Mutational analysis of a minibinder against a cytidyltransferase-like protein

The surface covered by the binder lay near the C-terminal end of a cytidyltransferase-like domain-containing protein from Bacillaceae, in a sequence that may represent one domain of it. It comprised a loop, a short helix and a strand, and it mixed basic side chains with hydrophobic ones. The binder was a helical protein of 92 residues. All structures, and all gains and losses in binding described here, were computed rather than measured.

Target sequence: MNSKLVTVNSLVDIVKEQKKKQHNIILAGGCFDFFHPGHLDYLREAKLLNGVVIVGVNSDQSFTKVKGKPPLFTFMDRVSILSALEYVDYVVKIDEFNLADMIEKIKPNYFVKGIDYKGKLIPEHRTAHIVGTKVLCLGKRKRFSSTELKNTLKY

Starting binder sequence: NNESIQEDLNLNAALDKIFNMLDAIRAAGYYDLEIAKYIAKTIMAAFKEDHVEYNEELLKARAAETAKILGITDPEAAEAPMLMLLQEAREQ

Structure prediction before any mutation:
Amino acid sequence: MNSKLVTVNSLVDIVKEQKKKQHNIILAGGCFDFFHPGHLDYLREAKLLNGVVIVGVNSDQSFTKVKGKPPLFTFMDRVSILSALEYVDYVVKIDEFNLADMIEKIKPNYFVKGIDYKGKLIPEHRTAHIVGTKVLCLGKRKRFSSTELKNTLKY
Amino acid sequence: NNESIQEDLNLNAALDKIFNMLDAIRAAGYYDLEIAKYIAKTIMAAFKEDHVEYNEELLKARAAETAKILGITDPEAAEAPMLMLLQEAREQ
Repeated sequence: MNSKLVTVNSLVDIVKEQKKKQHNIILAGGCFDFFHPGHLDYLREAKLLNGVVIVGVNSDQSFTKVKGKPPLFTFMDRVSILSALEYVDYVVKIDEFNLADMIEKIKPNYFVKGIDYKGKLIPEHRTAHIVGTKVLCLGKRKRFSSTELKNTLKY
Repeated sequence: NNESIQEDLNLNAALDKIFNMLDAIRAAGYYDLEIAKYIAKTIMAAFKEDHVEYNEELLKARAAETAKILGITDPEAAEAPMLMLLQEAREQ
């Protein structure tokens, strides 16, 4: 299986080369534990920004710190799923609580979040301002909550 | 979707103005009520100019960021005065 996982050091070099070619650099963040169509919409829209799509994925340890419980899928399982997507060019591990440090290191043209963050201030906004990154919220509005889906299926 | 992206870009532009203002105030060493009023008025002007609809969550986040710049360690202690000043500026 061809993994798209790169180290931070390799990613910095990749980003420098892509910027020389005047390609957009798009950083997308997420836990991506239970992959669903909303994630696919989100990543497809990120690719439509016409550039190199880099997905920052929380390690199992940083996931646990952020969510208060371990992920359902290990880091490498989540990487394997993301690596199979045509919309994803690279994956990088995030050991921090958010992506502010990664934004500072690679200075992407866009940092993207899911649509649920629309209109909300996030921790990465300050760093994005400092380095000139534009923050966008992509994807479609939530289709159903877990509760609403269970009620619809009458189980 | 170009409209949704433009909304995000408008928010980015408004936040850029607010962060630049807060950085300038911090650099100048100003930490009083008159500066807070000036900040609130400038924030409201930036939102109107960039066609950004503000909401309570965004307003609270701006109060928290202002508290960090002014050296106030309790974000809740800064939140209420900043929200009050932003509301007063909005109504004018």

In the starting model, binder helix 1 ran across the target's loop (Lys118 to Leu121), helix (His125, Arg126 and His129) and strand (Lys134 to Cys137), while Glu57 of binder helix 3 rested against target Lys120. Each candidate was made from the current lead, initially the starting design, and compared with it.

(1) Asp8Ser was predicted to bind more loosely than the current lead. In helix 1, Asp8 had packed against target Lys118 and Leu136, formed a salt bridge with Lys118 and hydrogen-bonded to the backbone of Cys137. The candidate could not be placed reliably on the target. Serine is shorter and uncharged, and presumably could not serve both loop and strand.

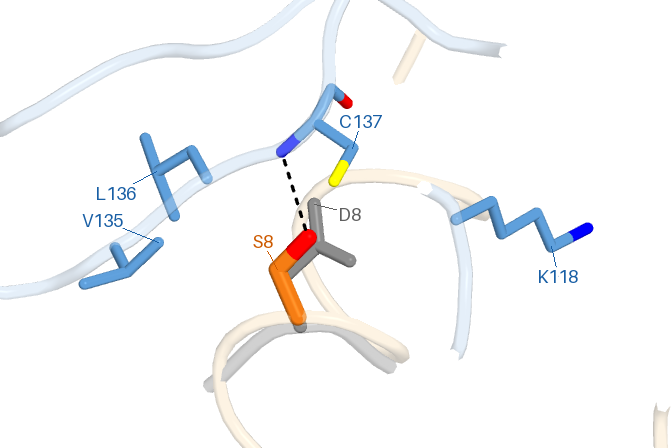
Asp8Ser beside target Lys118, Val135, Leu136 and Cys137, with the old side chain in gray, the new one in orange and target residues in blue. Throughout, dashed lines are the polar contacts of just the one model drawn; the text follows the consensus of the predictions, so the two can differ.

(2) With Glu7Arg, the predicted affinity for the target fell. Glu7, also in helix 1, had formed a salt bridge with target Lys118, whereas the mutant's binding mode was uncertain. Placing a positive charge beside that lysine may have turned attraction into repulsion.

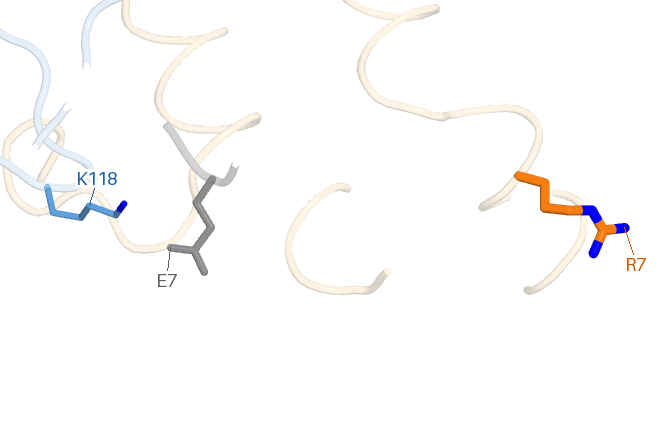
Glu7Arg and target Lys118, with the candidate overlaid on the earlier pose.

(3) Modelled binding after Leu11Phe was weaker. Leu11 of helix 1 had lain against target Gly119, and no dependable complex emerged with phenylalanine. Glycine lets a neighbour approach the backbone closely, and a rigid ring perhaps fitted that space less well than leucine.

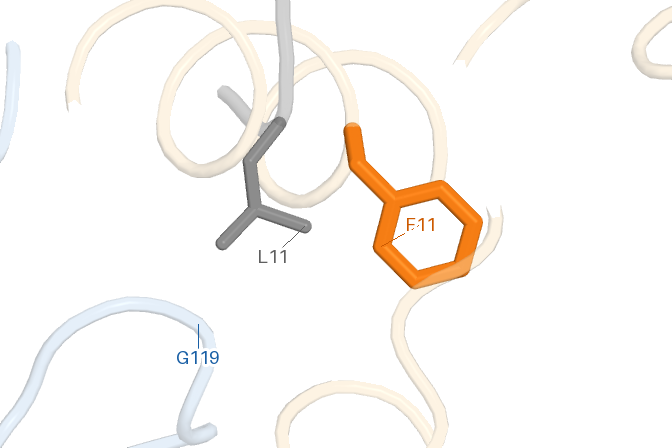
Leu11Phe and target Gly119, with the candidate overlaid on the earlier pose.

(4) Pro81Leu + Met82Lys was predicted to bind more tightly, and became the current lead. Neither helix 4 position made a lasting target contact before or after. Elsewhere, binder Ile69 gained packing on target Pro123, and binder Asn12 lost its packing on Lys134. Replacing a proline may have steadied the helix, but the two mutations were not tested separately.

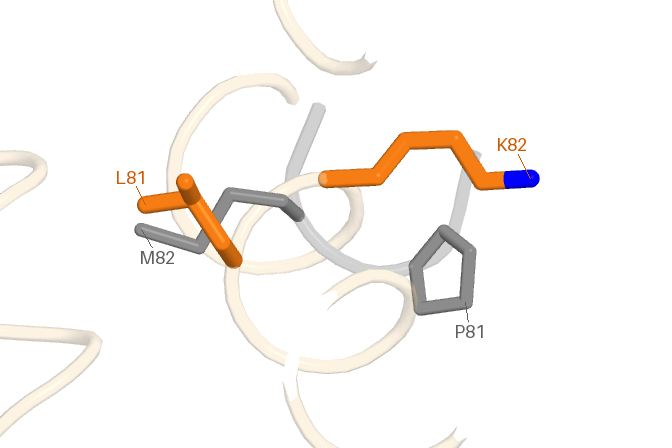
Pro81Leu + Met82Lys, with the old binder overlaid on the new pose and no target residue near enough to draw.

(5) With Asp8Glu + Arg62Lys, the computed affinity fell sharply. Asp8 had linked target Lys118 to the strand, while Arg62 in helix 3 had only grazed Lys120. The new complex was too uncertain to assign contacts. Both charges were conserved, which, together with Asp8Ser, suggested that aspartate's exact reach mattered, although Arg62Lys could have contributed.

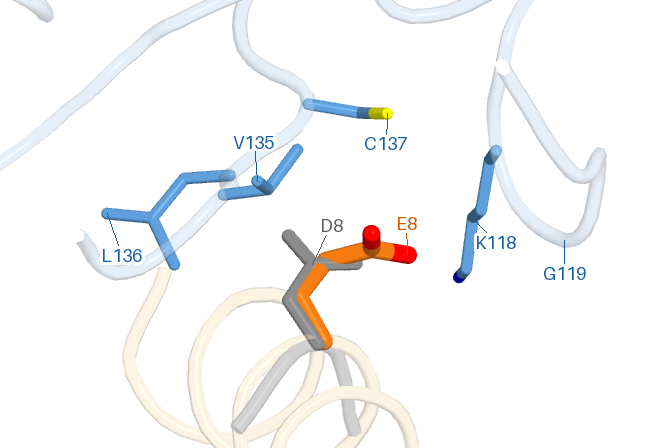
Asp8Glu beside target Lys118, Gly119, Val135, Leu136 and Cys137.

(6) Predicted binding after Asp50Glu was much stronger, and the mutation was carried forward. Neither acid at this helix 2 position held a contact with the target. However, binder Leu58, Ala61 and Arg62 now packed on target Leu121, while binder Phe47 left Gly119 and binder Ile69 left Leu121 and Ile122. The benefit may have come from this reseating of helix 3, though the contacts did not reveal how the longer side chain caused it.

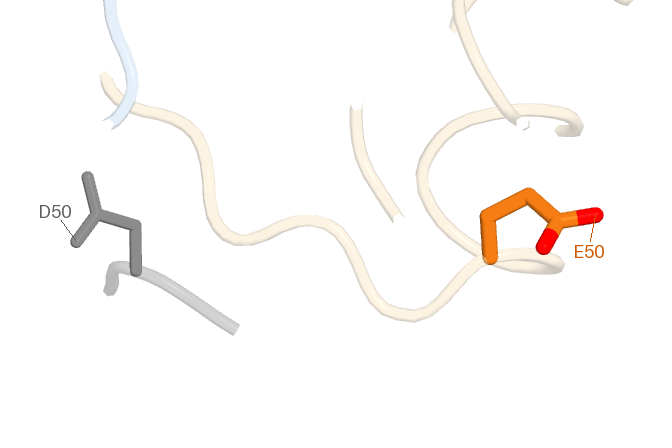
Asp50Glu, with the old binder overlaid on the new pose and no target residue within drawing range.

(7) Ala40Val was expected to bind far more loosely than the current lead. This helix 2 position had no persistent target contact with either residue, so the interface offered no explanation. Valine is bulkier and less favorable in helices, and may have disturbed the binder's own fold.

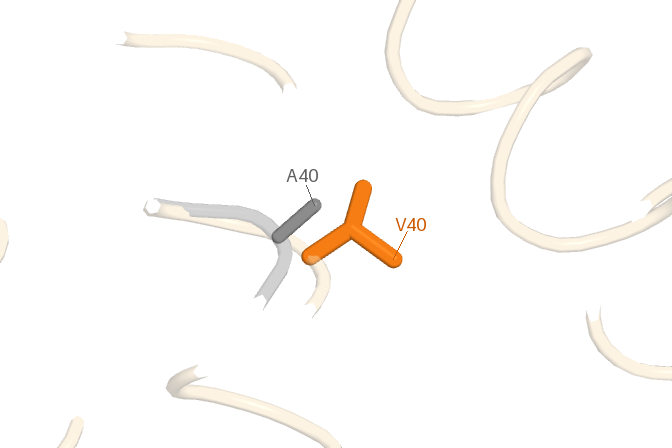
Ala40Val, with no target residue close enough to be shown.

(8) With Asp16Thr, the expected affinity fell. Asp16 in helix 1 had both packed on target His129 and hydrogen-bonded to it. Threonine kept only the packing, and binder Leu11 also lost contact with Gly119. The carboxylate appeared to be a better partner for the histidine than a short hydroxyl side chain.

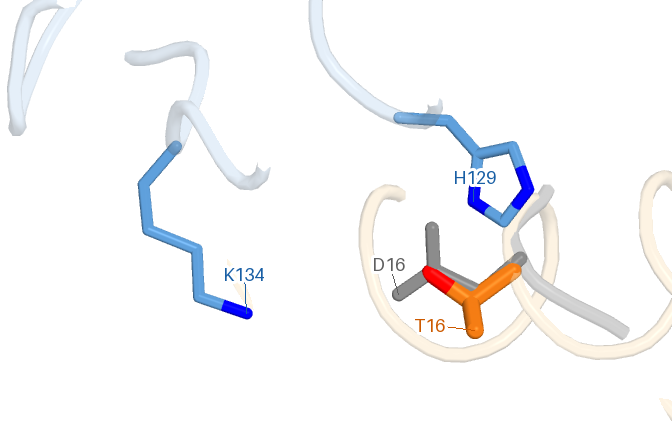
Asp16Thr beside target His129 and Lys134.

(9) Modelled binding after Glu7Pro was much weaker. Glu7 had packed on target Lys118 and paired with its charge, but the proline candidate found no convincing position on the target. Like arginine, proline removed the acid, and its lack of a backbone amide hydrogen probably also distorted helix 1.

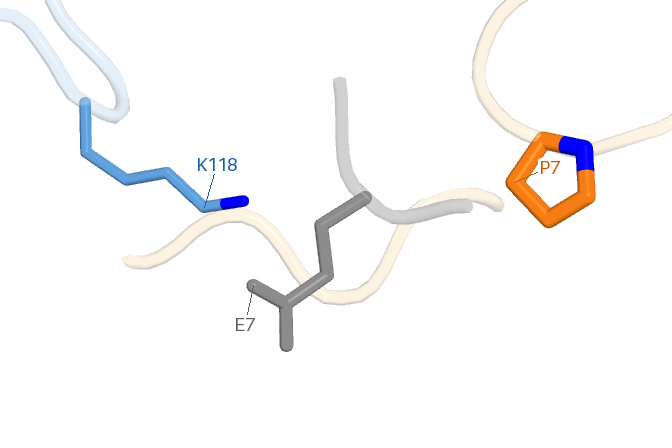
Glu7Pro and target Lys118, with the candidate overlaid on the earlier pose.

(10) Leu9Asn was predicted to loosen binding considerably. Leu9 of helix 1 had packed on Lys134 and Leu136 of the target strand. Asparagine made only glancing contact with them, and the salt bridge from binder Glu7 to Lys118 disappeared. A small polar amide was likely a poor cover for a leucine and the aliphatic stem of a lysine.

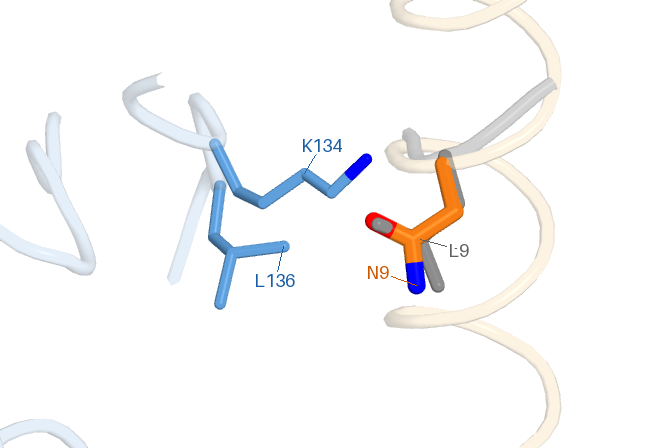
Leu9Asn beside target Lys134 and Leu136.

(11) With Leu11Gln + Asp16Asn, the predicted affinity dropped steeply. Leu11 had covered target Gly119 and Asp16 had engaged His129, but the double mutant yielded no trustworthy arrangement. One mutation made a hydrophobic contact polar and the other removed a charge. Either could have been responsible, since single mutations at both positions had already been unfavorable.

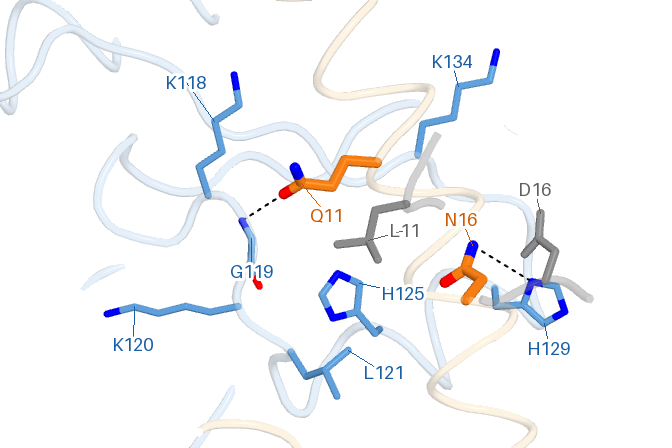
Leu11Gln + Asp16Asn beside target Lys118, Gly119, Lys120, Leu121, His125, His129 and Lys134.

(12) Computed binding after Phe19Ser was far weaker. The ring of Phe19, in helix 1, had rested on His125, Arg126 and His129 of the target helix. With serine, the binder's placement was unresolved. Histidine and arginine offer flat faces to an aromatic ring, and serine was presumably much too small to cover them.

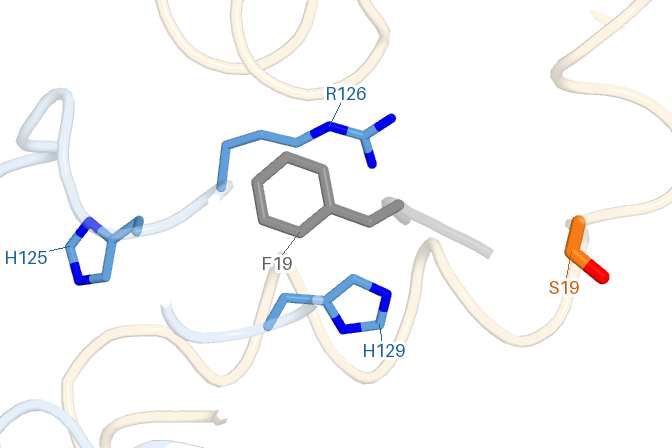
Phe19Ser and target His125, Arg126 and His129, with the candidate overlaid on the earlier pose.

(13) Leu58Asn was expected to bind much less tightly than the current lead. Leu58 in helix 3 had packed on target Leu121, whereas asparagine made no stable contact. Binder Ala61 and Arg62 also left Leu121, and binder Ile69 returned to Leu121 and Ile122. This partly reversed the rearrangement seen with Asp50Glu, suggesting that the leucine pair held helix 3 in place.

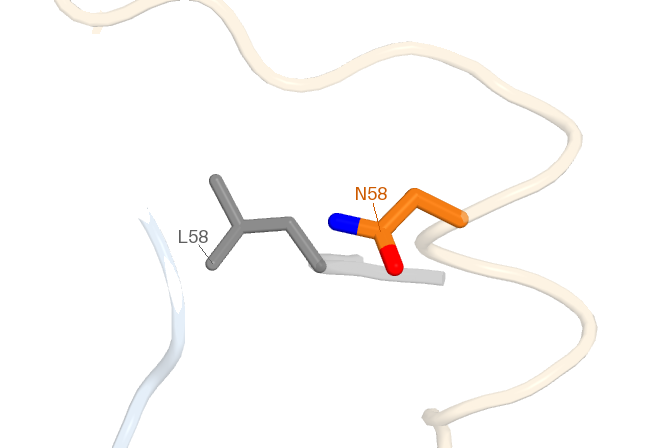
Leu58Asn, with the old binder overlaid on the new pose and no target residue near enough to draw.

(14) With Leu11His + Phe19Ile, the modelled affinity fell markedly. The contacts of Leu11 with target Gly119 and of Phe19 with the target helix gave way to an ill-defined complex. Histidine brought a polar ring to the loop, while isoleucine kept hydrophobic character without a flat face. Their separate effects could not be distinguished.

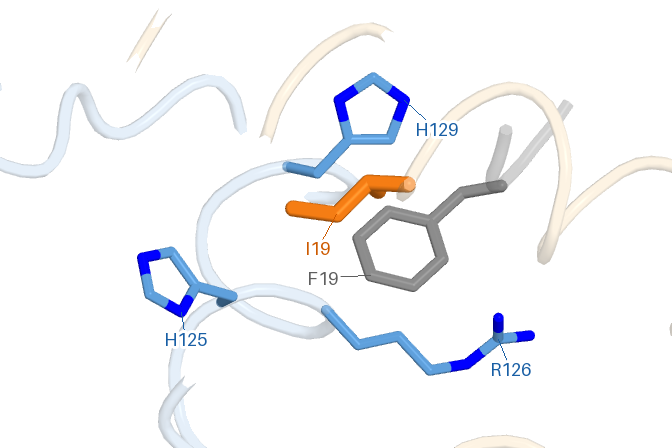
Phe19Ile beside target His125, Arg126 and His129.

(15) Predicted binding after Arg62Met was stronger, and this candidate became the current lead. Both side chains packed on target Leu121, but methionine did so without bringing a positive charge to a basic surface, which plausibly helped. Binder Glu65 gained packing on Leu121 and binder Ile69 on Arg126. The salt bridge from binder Glu7 to Lys118 was lost, so it was apparently dispensable here.

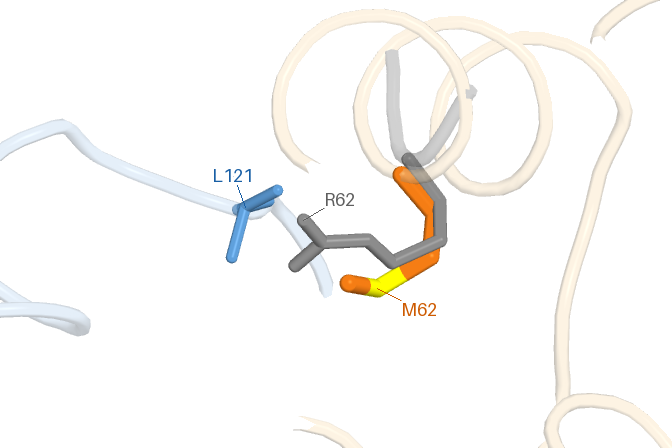
Arg62Met beside target Leu121.

(16) Glu65His was predicted to bind far more loosely. Histidine at this helix 3 position packed on target Leu121 just as glutamate had, so the contacts did not account for the loss. Removing a negative charge near target Arg126 was one possible cause, and the stiffer ring another.

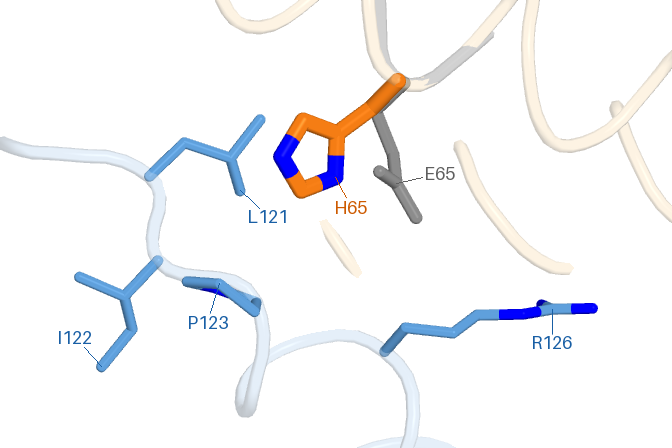
Glu65His beside target Leu121, Ile122, Pro123 and Arg126.

(17) With Phe19Asp, the expected affinity fell greatly. Phe19 had spanned target His125, Arg126 and His129, and the mutant could not be positioned with any certainty. Although an acid might seem suited to these residues, the result agreed with the serine and isoleucine candidates in suggesting a need for broad aromatic packing.

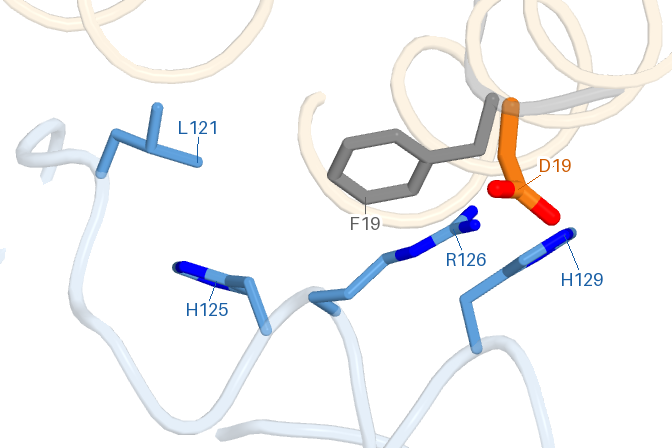
Phe19Asp and target Leu121, His125, Arg126 and His129, with the candidate overlaid on the earlier pose.

(18) Computed binding after Asp23Pro was much weaker. Asp23 in helix 1 had formed a salt bridge with target Arg126, whereas proline kept no regular contact. Binder Asp8 gained packing on Lys118, and binder Arg26 no longer sat near the like-charged Arg126. These changes seemingly could not offset the lost ion pair and the likely strain of proline in a helix.

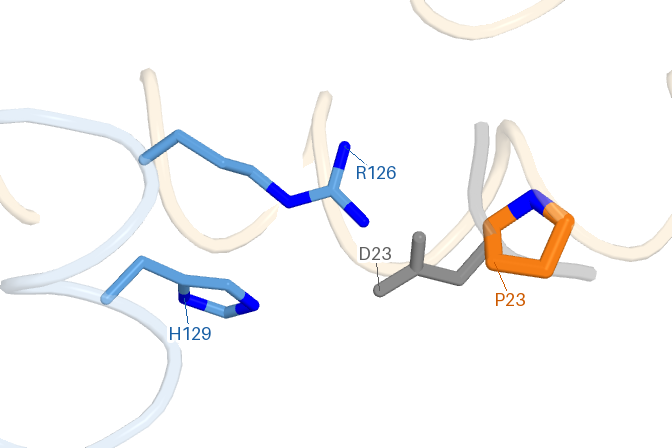
Asp23Pro beside target Arg126 and His129.

The best design overall was candidate 15, which carried Asp50Glu + Arg62Met + Pro81Leu + Met82Lys. It was predicted to bind far better than the starting design, and its interface was modelled with confidence.

Final binder sequence: NNESIQEDLNLNAALDKIFNMLDAIRAAGYYDLEIAKYIAKTIMAAFKEEHVEYNEELLKAMAAETAKILGITDPEAAEALKLMLLQEAREQ

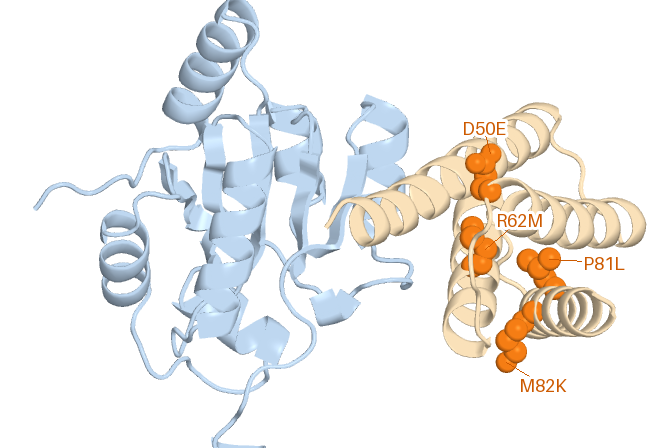
The whole final complex, with the target in pale blue, the binder in pale orange and side chains that differ from the start as orange spheres.

The predictions favored a binder whose first helix combined hydrophobic packing with well-placed acids. The preferred hydrophobic residues were Leu9 on target Lys134 and Leu136, Leu11 on Gly119, and the aromatic Phe19 across His125, Arg126 and His129. The preferred acids were Asp8 between Lys118 and the Cys137 backbone, Asp16 beside His129 and Lys134, and Asp23 at Arg126. Binder Ser4, Asn12, Leu15 and Asn20 also contributed contacts, as did Glu57 with target Lys120, but none was varied.

On helix 3, the predictions favored enclosing target Leu121 with the nonpolar Leu58, Ala61 and Met62, and keeping glutamate at position 65. Away from the interface, they favored Ala40, Glu50 and the pair of Leu81 and Lys82. They argued against proline in helix 1, a positive charge facing target Lys118, a larger ring against Gly119, removal of the interface acids, and small or polar replacements for the hydrophobic anchors.